Editing a minibinder against an Acutalibacter HEAT repeat protein

The target was a HEAT repeat domain-containing protein from Acutalibacter, possibly a single domain of it.

Target sequence: MKGTVKMGKLEKIEKFATKGKVDKLLSFLHDPDRQVCLRAIEALGGFTSQIDVLGALAEMMDDGDVVQRKAAAESFASSEGSYAESVLMHRLEQETDAGVKEAMRESLASIKSHTK

Starting binder sequence: DEARKVSAEPAAWKNKNTGRVSVILNVTVGGETKGFFISYEDKKVSVSAQKGTIDDEEVLKLAEEVVESQDKELAEKLAKLILKKLEEQQ

Nothing was measured: all structures and outcomes here were computed predictions.

Step 1. The binder with S22N and L25I was predicted to roughly match the running best, the starting design. Both positions lay in the binder's second strand, and neither had held a steady contact with the target. N22 only grazed target E59, and I25 still made no lasting contact. Binder N26 gained a hydrogen bond to the backbone of target S82, to no evident benefit. Neither edit was kept.

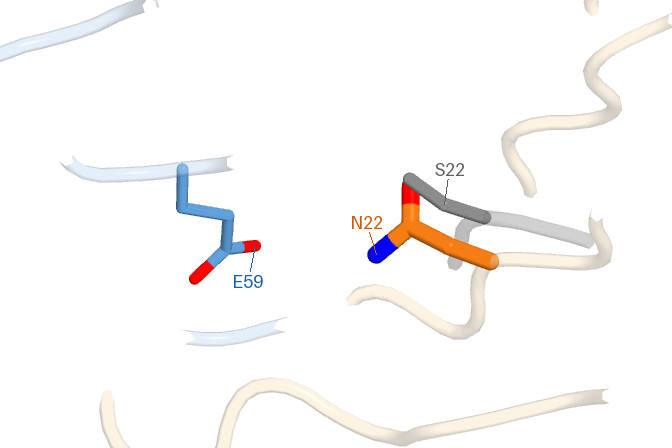
S22N near target E59, with the old side chain in gray, the new one in orange and the target in blue. Here and below, any dashes link polar atoms that lie close in one sampled model; the text follows the consensus of the predictions, so the two can differ.

Step 2. With A11D, the binder was predicted to rank far below the running best. A11, in the first strand, had packed against target I51 and Y83, and the variant could not be placed reliably on the target. Burying a carboxylate against these largely nonpolar side chains would mean stripping away its water with little in return, a likely reason for the loss. A11 stayed.

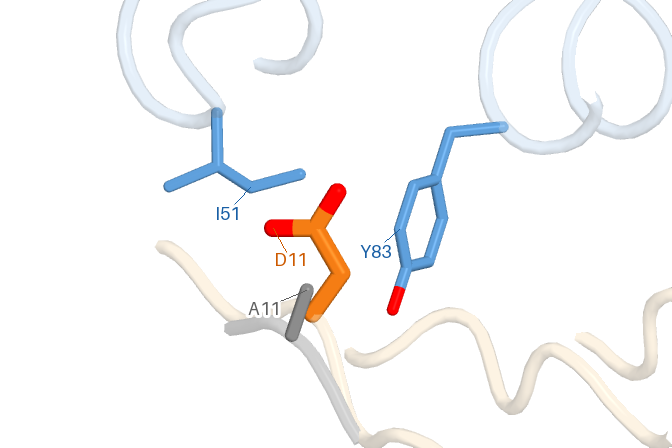
A11D laid onto the earlier design's pose, with target I51 and Y83.

Step 3. The complex between the target and the N26D, Q50A variant was modelled as far weaker than that of the running best. Binder N26, in the second strand, had hydrogen-bonded to target S82 and S86 and rested on Y83, while loop residue Q50 had leaned on target M89. No dependable binding arrangement emerged. Aspartate lacks asparagine's hydrogen-bond donor and adds a charge, which may have been the trouble, though alanine also shortened the side chain facing M89. Both edits were dropped.

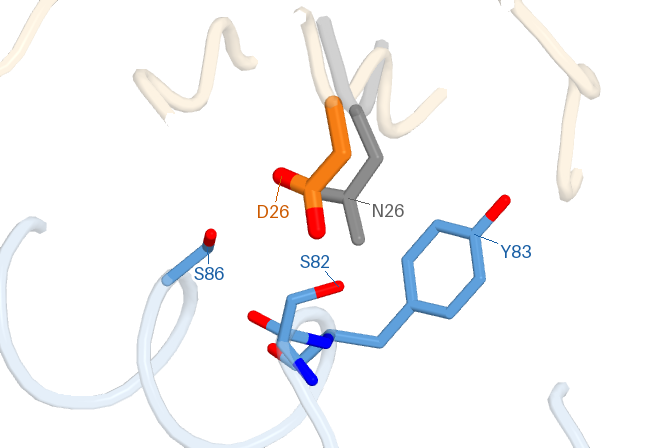
N26D superimposed on the earlier pose, with target S82, Y83 and S86.

Step 4. With N15V and F37Q, the binder was expected to bind the target much less avidly. In the binder's first strand, N15 had lain against target E59 and hydrogen-bonded to it. In the third, F37 had covered target S86, V87 and H90. The variant's position was uncertain. Valine's side chain cannot hydrogen-bond and glutamine offers no broad nonpolar face, so either edit could have been responsible. Neither was kept.

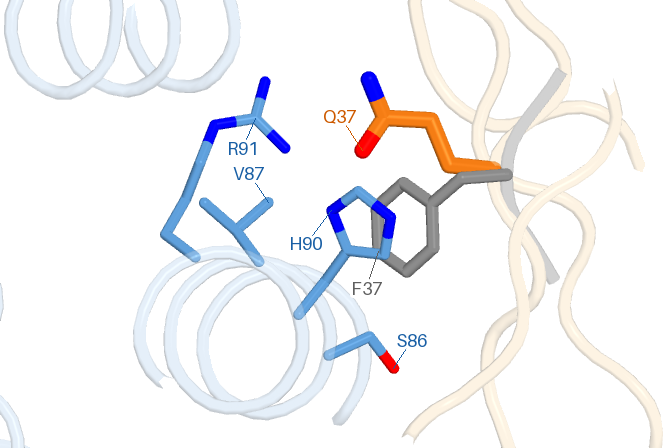
F37Q laid onto the earlier pose, with target S86, V87, H90 and R91.

Step 5. The E68K, K77E variant, set against the running best, was a stronger predicted binder. These positions, in the binder's first and second helices, had no steady contact with the target before or after. The contacts did not explain the gain: binder R20 even lost its salt bridge to target D63, and binder S48 its hydrogen bond to target H90. Moving the charges may have suited the binder's own fold. The variant became the running best.

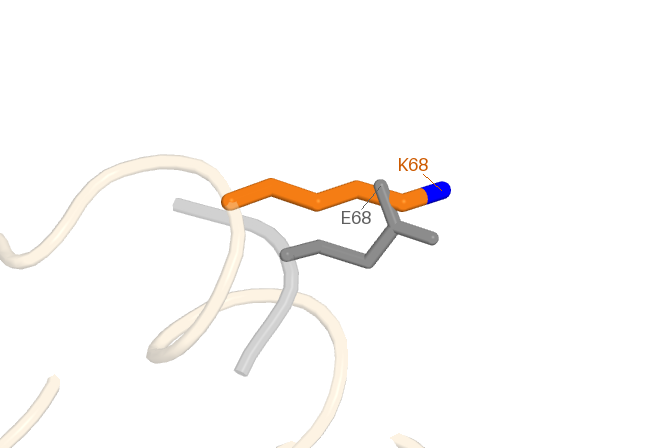
E68K, with no target residue close enough to draw.

Step 6. A11L and K51R together made the binder's predicted binding worse. L11 packed against target I51 and Y83, as alanine had. In a binder loop, K51 had rested on target E93, but R51 made no lasting contact despite keeping the positive charge. That loss, or crowding by the larger leucine, could have accounted for the decline. Both edits were discarded.

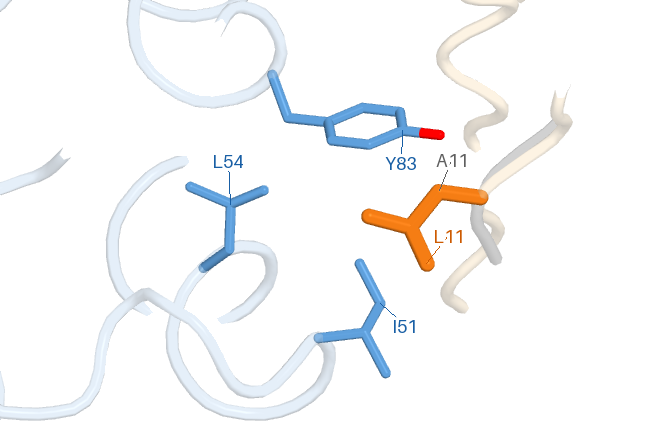
A11L with target I51, L54 and Y83.

Step 7. The binder with P10L and Q50G was predicted to outbind the running best. P10, in the first strand, had only brushed target Y83, whereas L10 made a backbone hydrogen bond to it. Position 50 traded its packing on target M89 for backbone hydrogen bonds to target H90 and Q94, and binder E9 gained a hydrogen bond to target S82. Replacing proline frees a backbone NH, and glycine lets a loop bend and approach closely, so both edits plausibly helped. Both were carried forward.

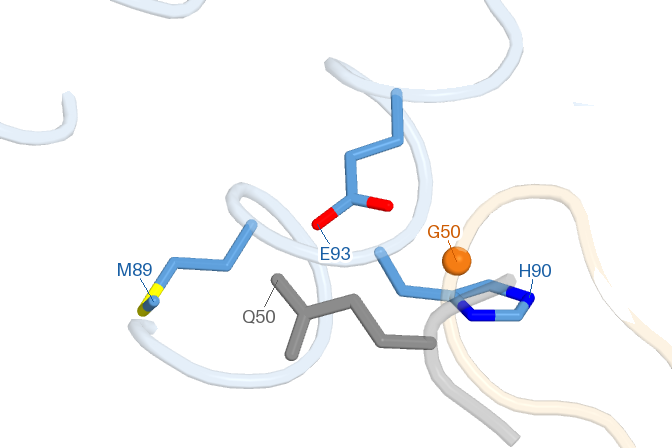
Q50G with target M89, H90 and E93.

Step 8. With L10I and I24K, the binder likely ranked far below the running best. Binder L10 had hydrogen-bonded through its backbone to target Y83, and I24, in the second strand, had packed on the same tyrosine. The variant found no reliable placement. Isoleucine retains a backbone NH, so the charge brought into a nonpolar contact by lysine seemed the likelier cause, although it was not tested alone. The running best stood.

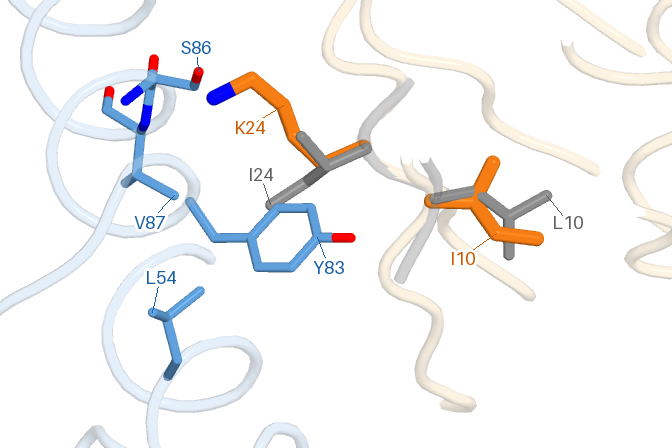
I24K and L10I laid onto the earlier pose, with target L54, Y83, S86 and V87.

Step 9. The complex with the N17K, G50A variant was predicted to be less tight than that of the running best. Binder loop residue N17 had hydrogen-bonded to target H30, but K17 found no steady partner. A50 packed on target E93 in place of glycine's backbone hydrogen bonds to H90 and Q94, and binder K51 came off E93. Even a methyl group may have been enough to reposition this loop, though the lost bond to H30 could also have mattered. Neither edit was kept.

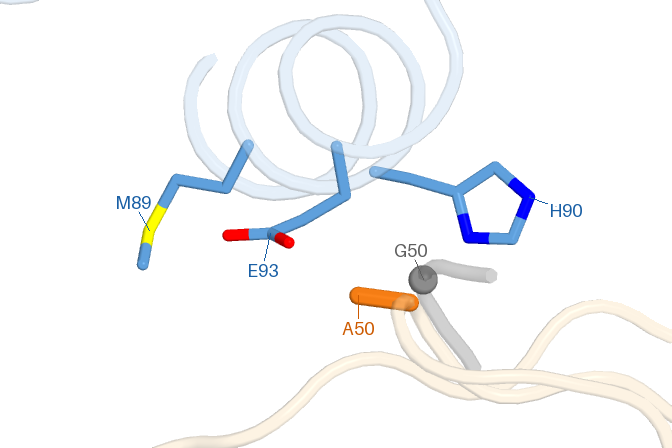
G50A with target M89, H90 and E93.

Step 10. With G35T and F37T, the binder was expected to bind far less avidly. Both sat in its third strand, where G35 had skimmed target S86 and F37 had packed on S86, V87 and H90. The variant's docking was unresolved. Threonine was probably too small and polar to stand in for the phenyl ring, and at position 35 it may have crowded the target helix. Both edits were dropped.

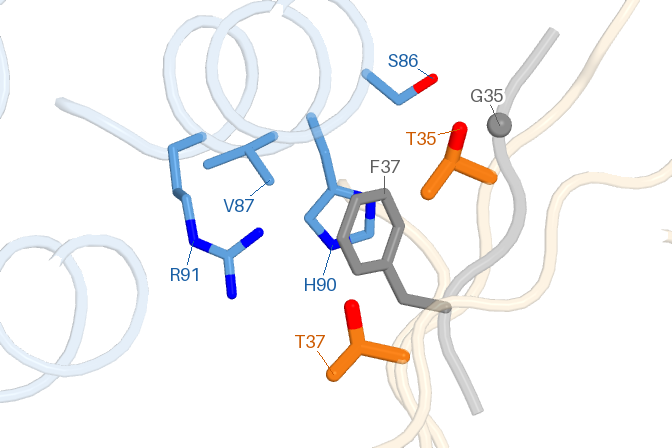
F37T and G35T with target S86, V87, H90 and R91.

Step 11. The F37Y, G50A variant was a much weaker predicted binder than the running best. Y37 stayed on target H90 and hydrogen-bonded to R91 but left S86 and V87. A50 packed on target M89 without glycine's backbone bonds. The whole binder shifted: its N15 switched from target E59 to D63, its S48 bonded to target H90, and its E9 lost target S82 and Y83. Since G50A had cost less in step 9, tyrosine's hydroxyl may have added to the damage by drawing the ring out of place. The edits were set aside.

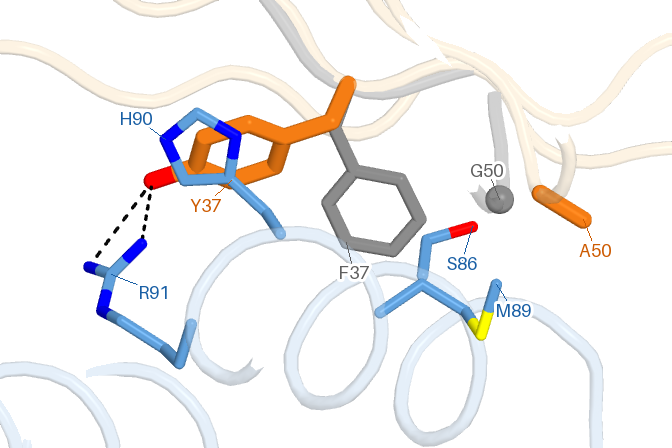
F37Y and G50A with target S86, M89, H90 and R91, the old binder laid onto the new pose.

Step 12. F37M and G50F together made predicted binding far worse. Of phenylalanine's partners on the target, M37 kept only H90, and F50 packed on target M89 instead of bonding through its backbone. Binder W13 gained packing on target A58 and E59, and N15 a backbone bond to E59, but their earlier hydrogen bonds to E59 vanished, as did that from binder E9 to target S82. A flexible methionine and a bulky loop residue apparently could not preserve the fit. Neither was kept.

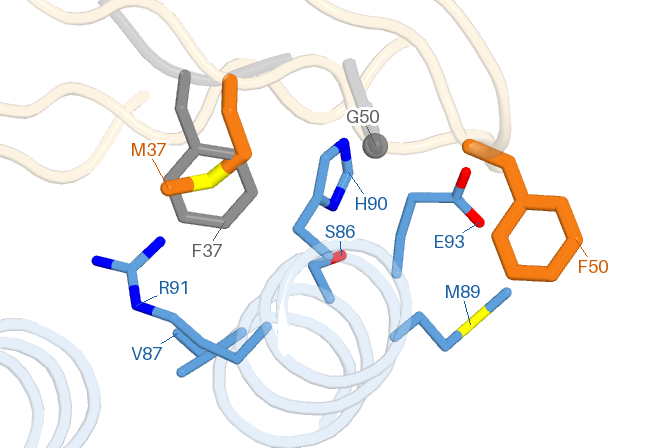
F37M and G50F with target S86, V87, M89, H90, R91 and E93.

Step 13. The binder with I24T and F37Y was predicted to underperform the running best by a wide margin. No trustworthy arrangement replaced the packing of binder I24 on target Y83 and of binder F37 on target S86, V87 and H90. Each edit put a hydroxyl where a nonpolar side chain had been, and threonine also offered less surface. This echoed steps 8 and 11 without separating the two effects. The running best was unchanged.

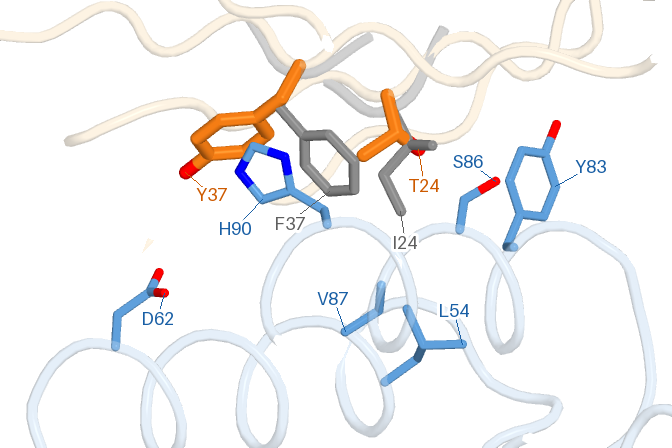
F37Y and I24T laid onto the earlier pose, with target L54, D62, Y83, S86, V87 and H90.

Step 14. With Q89L, the binder likely ranked above the running best. Neither side chain at this position, near the end of the second helix, held any steady contact with the target. Binder K51 gained a backbone hydrogen bond to target E93, so the effect was presumably indirect, perhaps through leucine's preference for helices. Q89L was carried forward.

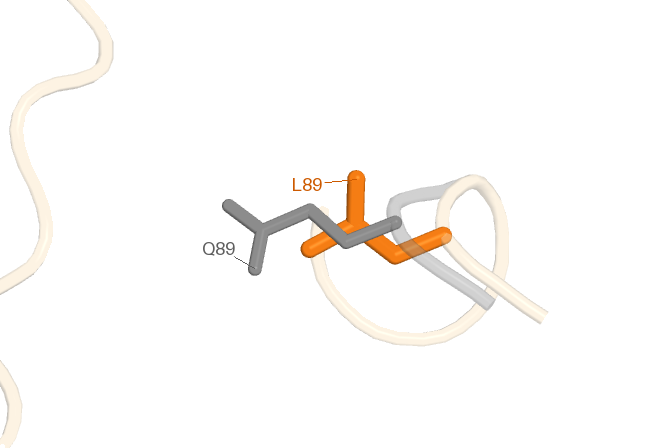
Q89L, with no target residue within drawing distance.

Step 15. The complex with the E77K variant was modelled as less tight than that of the running best. This reversed one edit from step 5, again with no steady target contact on either side of the change. The contacts offered no explanation, but the isolated reversal suggested that glutamate in the second helix had contributed to the earlier gain. E77 stayed.

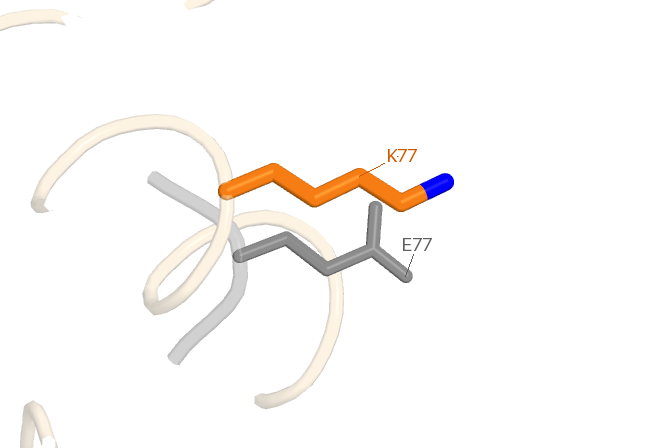
E77K, with no target residue near enough to show.

Step 16. With G52V and L60K, the binder was expected to bind the target more avidly. Neither the loop position 52 nor position 60 in the first helix engaged the target before or after, and binder K51 lost its backbone bond to target E93. The contacts left the gain unexplained, although a stiffer loop or a more polar helix surface might have helped. The variant became the running best.

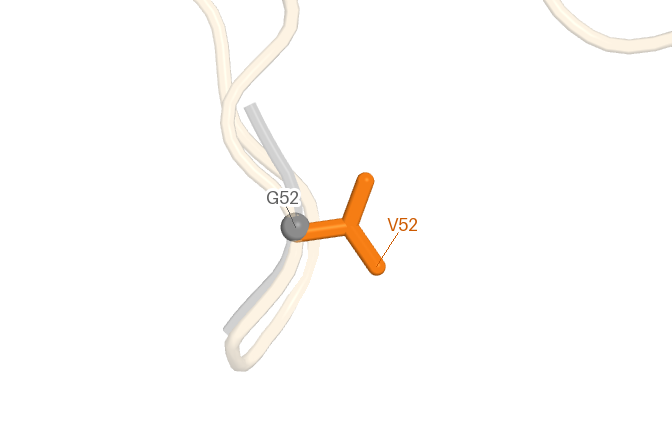
G52V, with no target residue close enough to draw.

Step 17. The E9S variant, set against the running best, was a roughly equivalent predicted binder. In the first strand, E9 had hydrogen-bonded to target S82 and packed on Y83, while S9 hydrogen-bonded to Y83 instead. One polar contact apparently made up for another, and the negative charge seemed dispensable. E9 was retained.

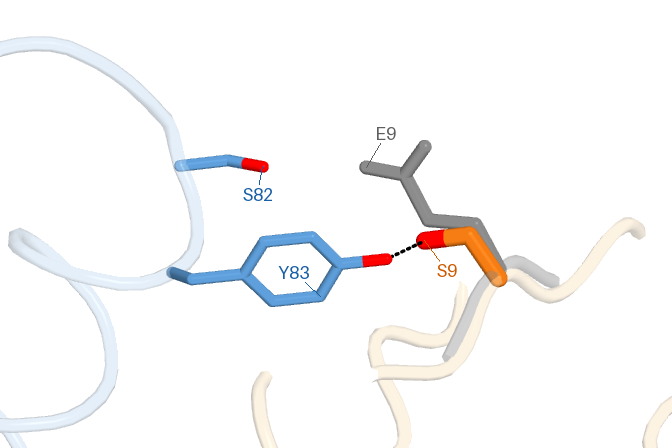
E9S with target S82 and Y83.

The best design was that of step 16, carrying P10L, Q50G, G52V, L60K, E68K, K77E and Q89L. It was predicted to bind far better than the start, with a confidently modelled interface.

Final binder sequence: DEARKVSAELAAWKNKNTGRVSVILNVTVGGETKGFFISYEDKKVSVSAGKVTIDDEEVKKLAEEVVKSQDKELAEELAKLILKKLEELQ

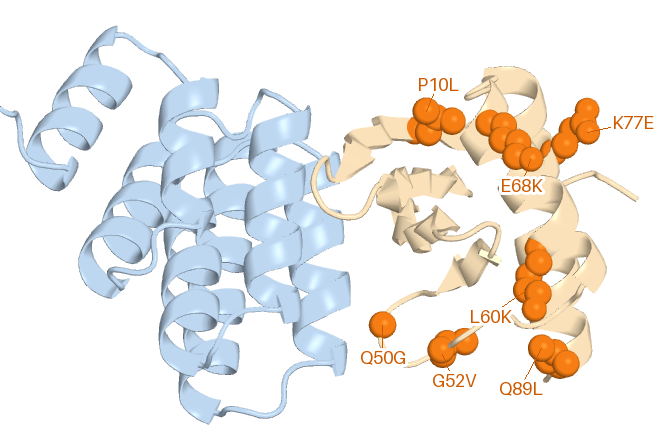
The final complex, with the target pale blue, the binder pale orange and the side chains that differ from the start as orange spheres.

The predictions favored binder strands lying across the target's helices, with nonpolar side chains at the center. Binder A11 packed on target I51 and Y83, I24 on Y83, and F37 on S86, V87 and H90. Aspartate at 11 was strongly disfavored. So was every variant that replaced I24 or F37, even with tyrosine or methionine at 37, though each carried a second edit.

Around that center, the predictions favored well-placed hydrogen bonds: from a neutral amide at binder N26 to target S82 and S86, from binder N15 and W13 to target E59, and from binder N17 to target H30. W13 also packed on target I51 and G55, binder K51 rested on target E93, and binder R20 again paired with target D63, though none of these three was tested alone. Backbone bonds came with leucine in place of proline at binder position 10, facing target Y83, and with glycine at 50, facing target H90 and Q94. Position 9 accepted glutamate or serine.

The changes to avoid, as modelled, were charge or added polarity in the nonpolar center, replacement of F37, and alanine or a bulky ring in place of G50. Away from the interface, the predictions favored E77, L89 and the pairing of V52 with K60, for reasons the contacts did not reveal.